# Editing a minibinder against an Acinetobacter GlcG/HbpS family heme-binding protein

The starting design is a 92-residue minibinder that lays its second strand beside a strand of the target, a GlcG/HbpS family heme-binding protein from Acinetobacter. Side chains from the binder's second strand and first helix cover a neighboring target helix.

Target sequence: MIGFEQSFELIHCAIKVAREEQFKPMAIVVVDTSGNIVCSGRDNGANFMRHEIAYGKAVAAIGMQTNTRQLVKKSQDMPVFFNSIATAIDKPFIPQTGAILICKEDDVIGAIGASGGTGDQDEMILVKAIEHLKLSWK

Starting design: DKDKYFIRIEATANSKDSNYNYSFYFNLGDDTYMRMMIYYKDGKLKFVFYFYAPDKEDIKEFKRLVFRILKFFGGDDDIEDFDVEVEELKKS

This is the structural model for those sequences.
């Protein structure tokens, strides 16, 4: 399971990448394997909705055990099912690009989601942060 | 049954371009958590840390973690001249 120090370092690194790339301000959320927040961060200018969206993406990644890019087409194909999930769980659930699984070797240890830019930008800063800390992702 | 200890740490620092508005929540299990807020106020960057600890030894670990976090900002974010105050609130 991912610890708080790694979660903080991931969030800090991802926000720095977003600033260097001159993306819009990001909110970033790390959840554990149960979908509970371990650590969350929000850069200046990212409003509360950015936090909720990032959180919902991370929940979707960990709950569906895949990065959220893989969920976009499925959610479009089965909207009643995906909306039912969002109603059934007591957490946000947003199956949109911008969240990935955090892995150590072959083990999923959590998920990380971002909101602020495009979905591709949101995903890119997370991938770079994970790779900087020498972790794996999927 | 162990006493819970409450600790609040504040730091202020100078920053050239810092525009931070960070809220961090650290879940440590068993109702143990840390909240960290980082924001810009009155021309300075302010860090506020709250920690609830079930054990006195956890206070030492919390302080060590806080200084590591501050070191990350001091090393990579052009933030300098940290002024740190520690307020320990004990529960009887």
């Amino acid at each position: 399971m991912i610890g708080f120090e790694q979660s903080f370092e991931l969030i800090h690194c991802a926000i720095k990448v977003a600033r260097e790339e001159q993306f819009k301000p990001m909110a970033i959320v790390v959840v554990d394997t149960s979908g509970n927040i371990v650590c969350s961060g929000r850069d200046n200018g990212a409003n509360f909705m950015r936090h909720e969206i990032a959180y919902g993406k991370a929940v979707a990644a960990i709950g569906m055990q895949t990065n959220t890019r893989q969920l976009v087409k499925k959610s479009q194909d089965m909207p009643v099912f995906f909306n039912s999930i969002a109603t059934a769980i007591d957490k946000p659930f947003i199956p949109q690009t911008g969240a990935i699984l955090i892995c150590k070797e072959d083990d999923v240890i959590g998920a990380i989601g971002a909101s602020g830019g495009t979905g591709d930008q949101d995903e890119m800063i997370l991938v770079k942060a994970i790779e900087h800390l020498k972790l794996s992702w999927k | 049954d162990k006493d819970k200890y409450f600790i609040r740490i504040e730091a202020t620092a100078n920053s050239k371009d810092s525009n931070y508005n960070y809220s961090f929540y650290f879940n440590l299990g068993d109702d143990t958590y840390m909240r960290m807020m980082i924001y810009y106020k009155d021309g300075k960057l302010k860090f506020v840390f709250y920690f609830y600890a079930p054990d006195k030894e956890d206070i030492k670990e919390f302080k060590r973690l806080v200084f590591r976090i501050l070191k990350f900002f001091g090393g990579d974010d052009d933030i300098e001249d940290f002024d740190v105050e520690v307020e320990e609130l004990k529960k009887s």

Along the binder's second strand, N21 rests against target N44, Y22 against target H12, I15 and D43, F24 against target F8, I11 and G41, and F26 against target F4, F8 and C39. Binder N27 shares a backbone hydrogen bond with target V38, and binder L28 touches target F4. From the third strand, binder M36 reaches target F8.

In the binder's first helix, L65 meets target F4, while I69, F72 and F73 gather around target F8. Salt bridges join binder R68 to target E5 and binder loop residue D77 to target K16.

All structures and outcomes here come from computed predictions of the interface, with no affinity measured.

## Trial 1: Y22R/Y25K

Both edits put positive charge on the binder's second strand, where Y22 lies against target H12, I15 and D43, and Y25 only grazes target V38, C39 and S40. Predicted binding is about the same, so the starting design remains the running best.

Binder R22 keeps touching target I15, hydrogen-bonds to target H12 and forms a salt bridge with target D43, but sits near the positive target R19. Binder K25 makes a backbone hydrogen bond with target S40. Repulsion and the loss of aromatic surface may cancel the polar gains.

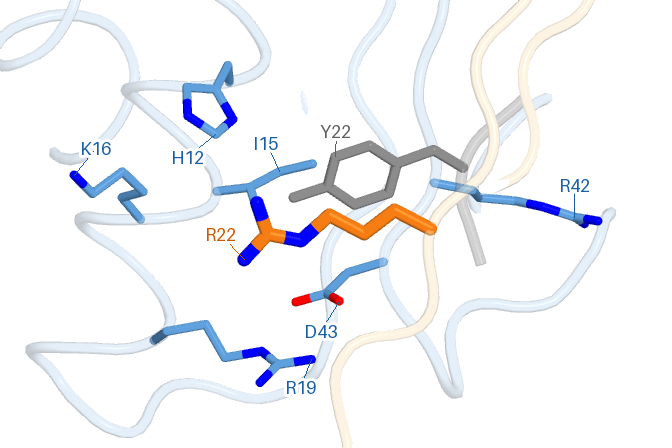
Binder edit Y22R, with the old side chain in gray, the new one in orange, and target residues including H12, I15, R19 and D43 in blue. Here and below, any dashes link polar atoms that lie close in one sampled model; the description keeps to bonds found in a majority of the models.

## Trial 2: Y20K/L28R

Binder Y20, in a loop, brushes target R19, and binder L28, on the second strand, leans on target F4. With both made basic, the design is predicted to bind worse and is set aside.

The variant cannot be placed reliably, so its contacts are unknown. Lysine may repel target R19, and arginine may cover target F4 poorly, but the effects are not separated.

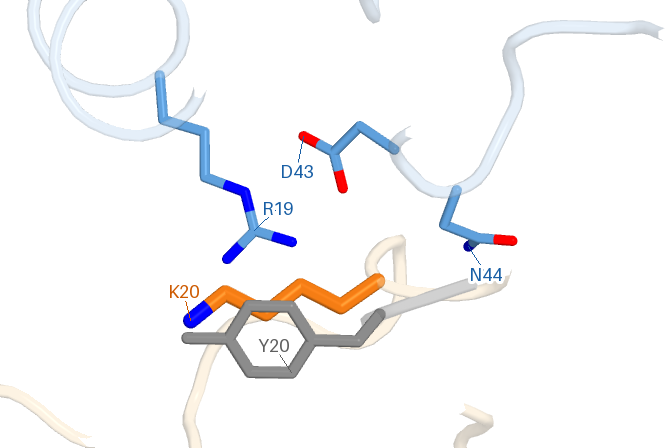
Binder edit Y20K, with the variant laid onto the earlier design's pose, beside target R19, D43 and N44.

## Trial 3: N27S

Serine shortens the side chain at binder N27, whose backbone pairs with target V38. The modelled interaction gets weaker, and asparagine stays.

No dependable binding geometry emerges. Serine can make the same backbone bond in principle, so that contact alone does not explain the loss.

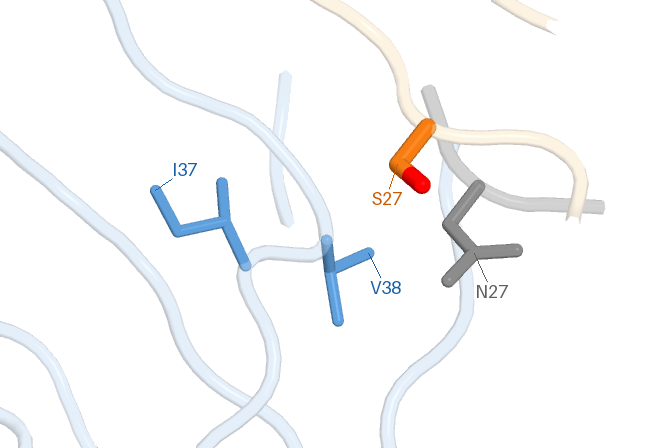
Binder edit N27S beside target I37 and V38.

## Trial 4: R68K

Binder R68, on the first helix, forms a salt bridge with target E5, and lysine preserves its charge. The edit is computed to be roughly neutral and is not carried forward.

Binder K68 lies against target E5 and keeps the bridge, suggesting that either basic side chain serves here.

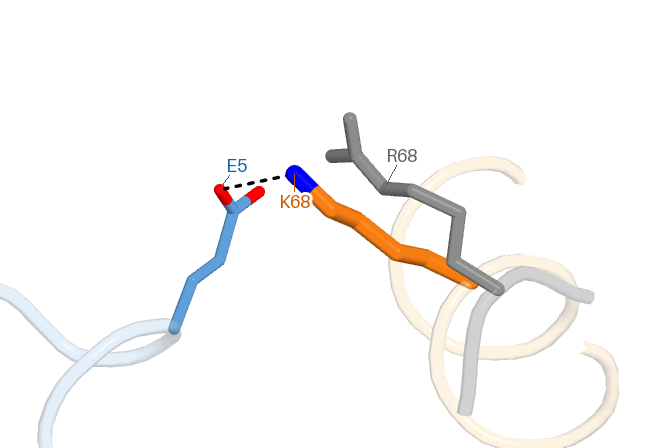
Binder edit R68K beside target E5.

## Trial 5: N19D/N21G

Binder loop residue N19, in faint contact with target R19, becomes aspartate, while binder strand residue N21, against target N44, becomes glycine. The pair is computed to be unfavorable, leaving the running best unchanged.

The variant's position on the target is uncertain. Glycine removes a contacting side chain and may loosen the strand, perhaps outweighing any attraction between aspartate and target R19, although neither edit is tested alone.

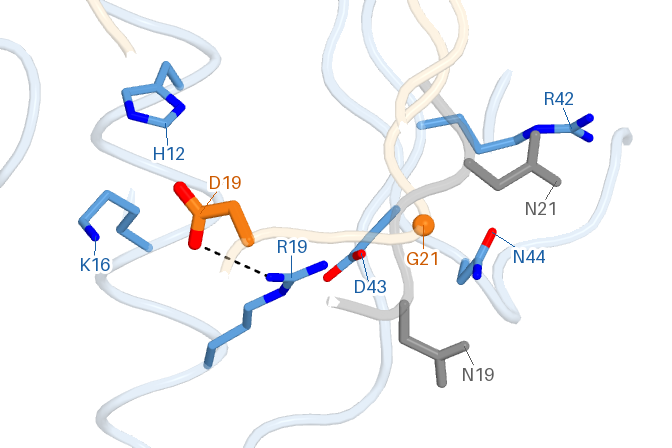
Binder edits N19D/N21G with target residues including R19, R42, D43 and N44.

## Trial 6: T12K/Y25F

Binder T12, on the first strand, has no persistent target contact and becomes lysine. Binder Y25, which skims target V38, C39 and S40, loses its hydroxyl. This design is predicted to bind better and becomes the running best.

Binder K12 still makes no lasting contact, while binder F25 forms a backbone hydrogen bond with target S40. Phenylalanine may let the strands settle together. However, K25 makes that bond in trial 1 without a net gain, and K12 could act through charge or folding, so credit belongs to the pair.

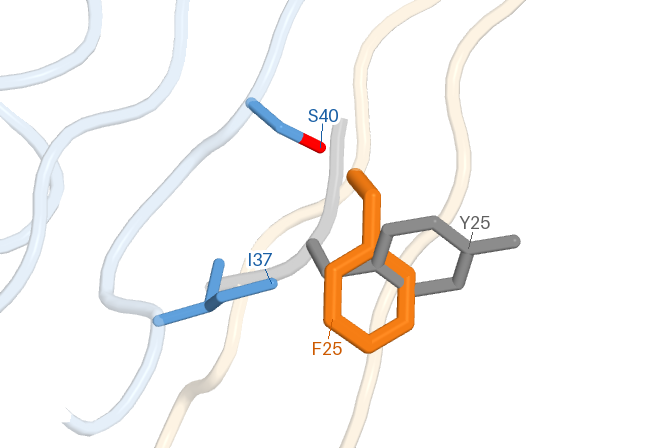
Binder edit Y25F beside target I37 and S40.

## Trial 7: F72I

In the running best, binder helix residue F72 touches target F8, E9 and H12. Replacing it with isoleucine makes the modelled interaction stronger, and F72I is carried forward with T12K/Y25F.

Binder I72 contacts target F8 and E9 but not H12, and a salt bridge between binder D76 and target K16 disappears. These losses do not explain the improvement; possibly a smaller hydrophobic side chain fits more easily between the helices.

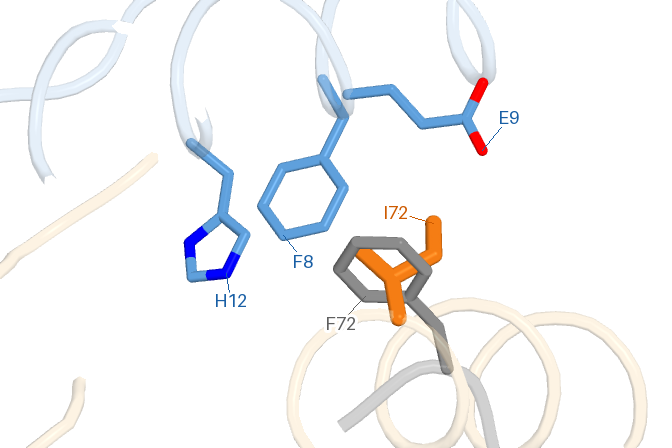
Binder edit F72I with target F8, E9 and H12.

## Trial 8: N27F

Binder N27 now rests against target V38 and hydrogen-bonds to the backbone of target I37, in addition to its backbone pairing. With phenylalanine there, the design is predicted to bind far worse, and the edit is dropped.

There is no trustworthy pose to inspect. The ring cannot donate asparagine's side-chain hydrogen bond and may crowd the paired strands.

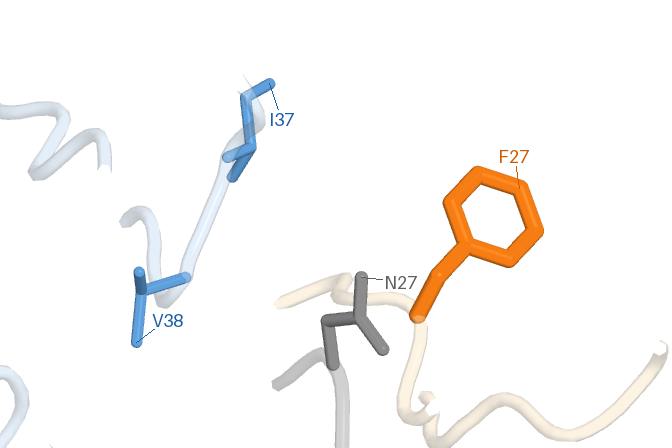
Binder edit N27F beside target I37 and V38.

## Trial 9: N27H

Histidine puts a polar ring in place of binder N27, which hydrogen-bonds to target I37 and V38. The edit is computed to be strongly unfavorable, so the running best stands.

Binder H27 keeps the backbone bond with target V38 and touches target I37 without hydrogen-bonding to it. Farther away, binder D76 loses a backbone hydrogen bond to target K16, and binder D77 loses contact with target H12 and K16. The ring may shift how the whole binder sits.

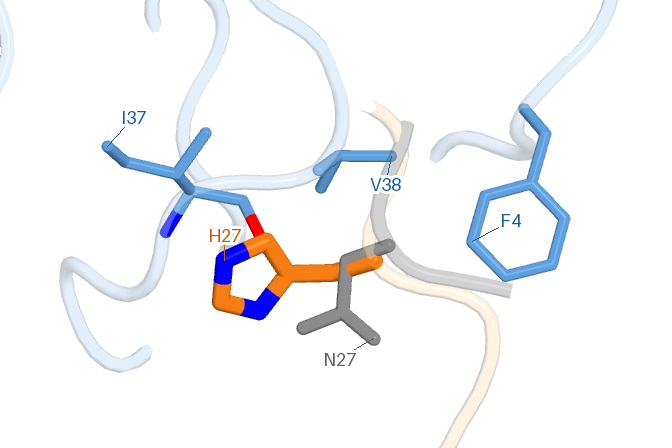
Binder edit N27H with target F4, I37 and V38.

## Trial 10: F25T

Binder F25, paired through its backbone with target S40, becomes threonine. The modelled interaction gets much weaker, and phenylalanine is retained.

The prediction yields no reliable arrangement. Threonine generally suits strands, so the loss suggests that this position benefits from a larger side chain.

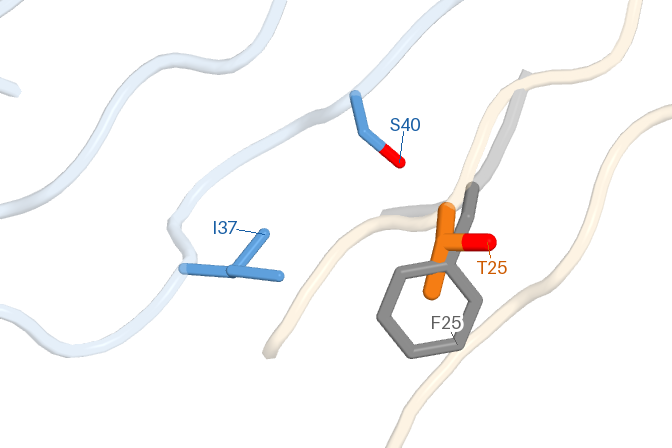
Binder edit F25T beside target I37 and S40.

## Trial 11: F24T

Threonine replaces binder F24, whose ring reaches from the second strand to target F8, I11, I15 and G41. The variant is predicted to bind far worse and is discarded.

Its contacts cannot be assigned with confidence. A small polar side chain probably leaves the hydrophobic space between the target's helix and strand unfilled.

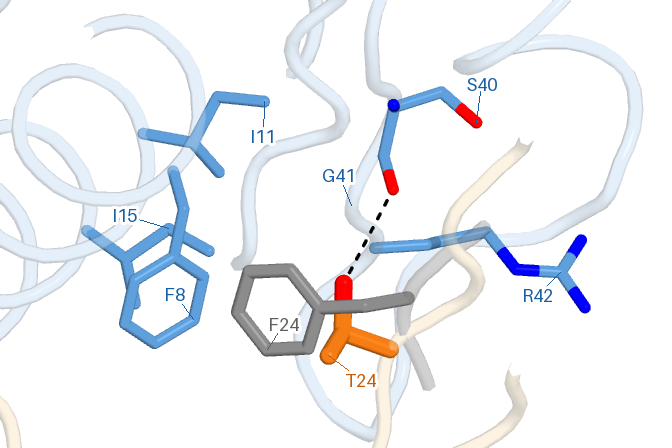
Binder edit F24T among target residues including F8, I11, I15 and G41.

## Trial 12: F25Y/F26L

Binder F25, backbone-bonded to target S40, returns to tyrosine, and binder F26, against target F8 and C39, becomes leucine. Together they are computed to be highly unfavorable, and neither is kept.

Binder Y25 preserves the bond with target S40. Binder L26 touches target F4 and C39 but misses F8. Losing that aromatic contact is a plausible cause, though reversing part of trial 6 may also contribute.

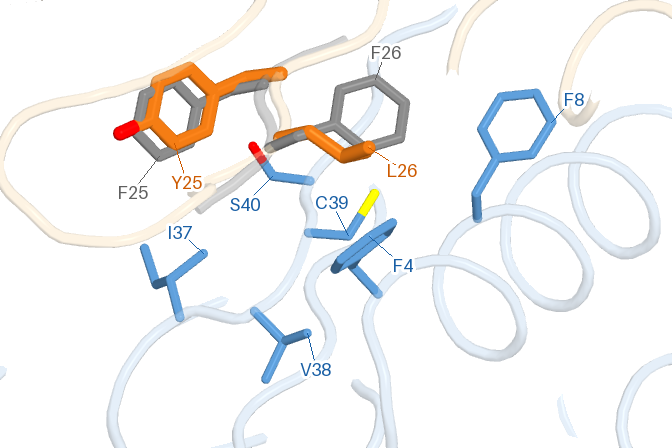
Binder edits F25Y/F26L with target residues including F4, F8, C39 and S40.

## Trial 13: N27Q

Glutamine adds a methylene to binder N27, which lies against target V38 and bonds to the backbones of target I37 and V38. Predicted binding is worse, so asparagine remains.

Binder Q27 retains only the backbone bond with target V38. Since the amide is preserved, side-chain length appears to matter.

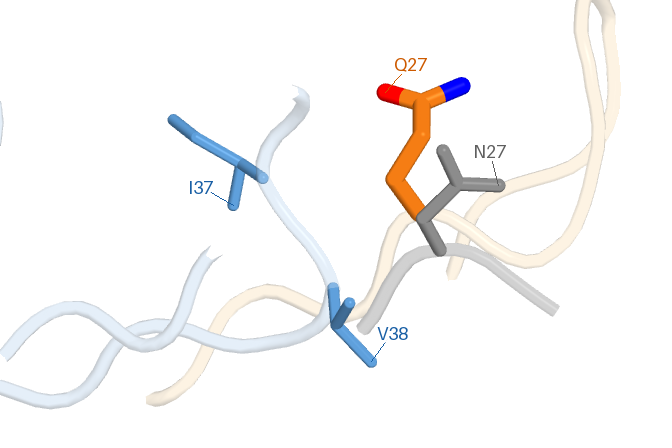
Binder edit N27Q beside target I37 and V38.

## Trial 14: L65I

Binder L65, on the first helix and against target F4, becomes its isomer isoleucine. The modelled interaction gets much stronger, and L65I joins the running best.

Binder I65 still touches target F4. Elsewhere, binder F25 gains contact with target I37, and binder D76 trades its backbone hydrogen bond to target K16 for a salt bridge. Hydrogen bonds from binder N27 to target I37 and from binder D77 to target H12 are lost. Branching closer to the backbone may reseat the helix and improve the wider fit, though the local contact alone does not explain so large a gain.

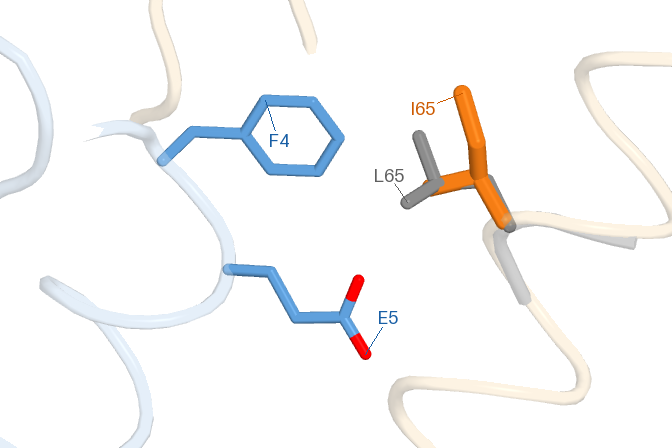
Binder edit L65I beside target F4 and E5.

## Trial 15: N27K

Binder N27, still resting on target V38 and paired with its backbone, becomes lysine. The design is predicted to bind far worse, and the running best holds.

Binder K27 merely grazes target I37 and V38. Binder N19 and Y22 gain contacts with target R19, while binder I72 loses one with target H12 that is present in the running best. The strand pairing seems to loosen. Because the running best already lacks the hydrogen bond to target I37, that bond cannot fully explain the preference for asparagine.

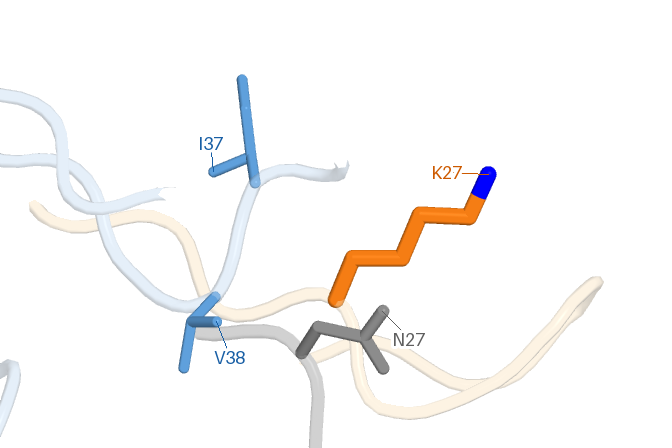
Binder edit N27K beside target I37 and V38.

## Trial 16: L28K

Lysine replaces binder L28, a strand residue that covers target F4. This edit is computed to be very unfavorable and is left behind.

Binder K28 has no consistent target partner. Binder Y22, S23 and F24 lose contacts with target R19, N44 and I15, respectively, while binder N19, N27 and D76 gain others with target R19, I37 and K16. Target F4 probably needs a nonpolar neighbor here, which also fits trial 2.

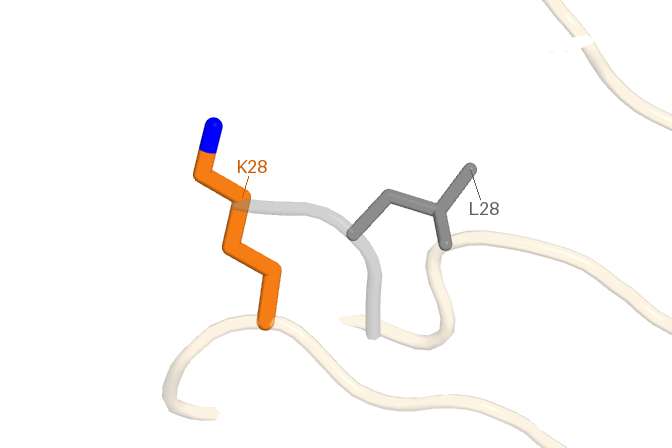
Binder edit L28K, with the old binder laid onto the new pose and no target residue near enough to be drawn.

## Trial 17: N27K/I65L

Binder N27, against target V38, becomes lysine, and binder I65, against target F4, reverts to leucine. The modelled interaction gets far weaker, and neither edit is carried forward.

Binder K27 keeps only the backbone bond with target V38, and binder L65 still meets target F4. Contacts disappear between binder S23 and target N44, binder F25 and target I37, and binder I72 and target H12. Trials 14 and 15 suggest that both edits contribute, and backbone pairing alone again appears insufficient.

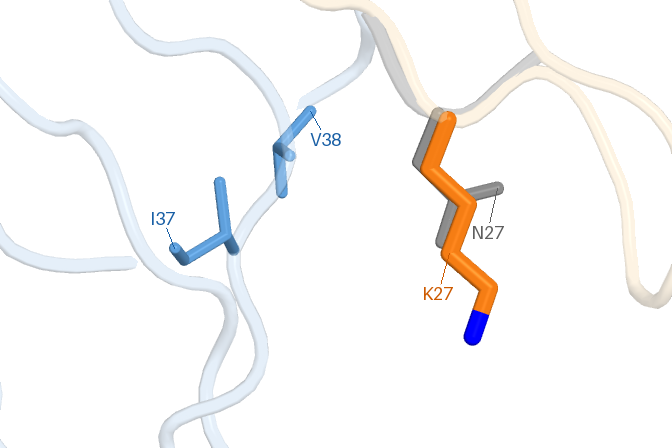
Binder edit N27K with target I37 and V38.

## The resulting design: T12K/Y25F/L65I/F72I

The overall best comes from trial 14. It has a confidently modelled interface and is predicted to bind far better than the starting design.

Final design: DKDKYFIRIEAKANSKDSNYNYSFFFNLGDDTYMRMMIYYKDGKLKFVFYFYAPDKEDIKEFKRIVFRILKIFGGDDDIEDFDVEVEELKKS

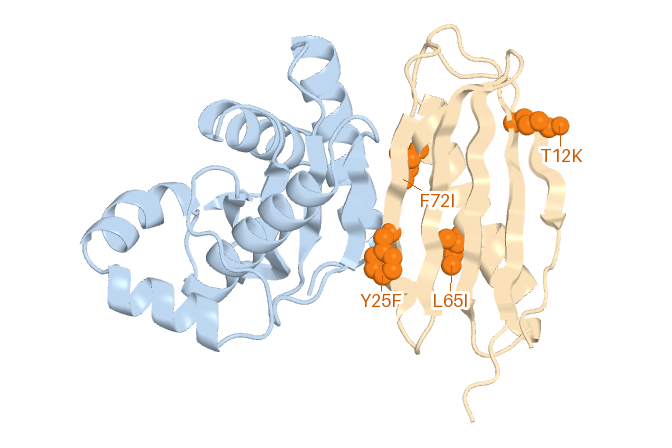
The whole final complex, with the target in pale blue, the binder in pale orange and the side chains changed by T12K/Y25F/L65I/F72I as orange spheres.

## What this target wants from a binder

The predictions favor a binder strand that pairs with the target's backbone, joining binder N21, S23, F25 and N27 to target N44, R42, S40 and V38, respectively. Side chains matter even at these backbone-bonded positions. Phenylalanine is favored over threonine at binder position 25, where it reaches target I37, and asparagine outperforms serine, glutamine, histidine, phenylalanine and lysine at position 27.

They also favor hydrophobic cover over target F4, F8, I11 and I15. On the binder, this comes from aromatic F24, F26 and F73, together with L28, M36, I65, I69 and I72. Shape appears important, since isoleucine is preferred to leucine at position 65 and to phenylalanine at 72.

Around this core, the modelled charges are complementary: binder R68, or lysine in its place, faces target E5, and binder D76 and D17 face target K16 and R19. The predictions argue against threonine at binder positions 24 and 25, positive charge at 28 and every tested replacement of N27. Binder edits N21G and F26L also warrant caution, although each is seen only alongside another edit.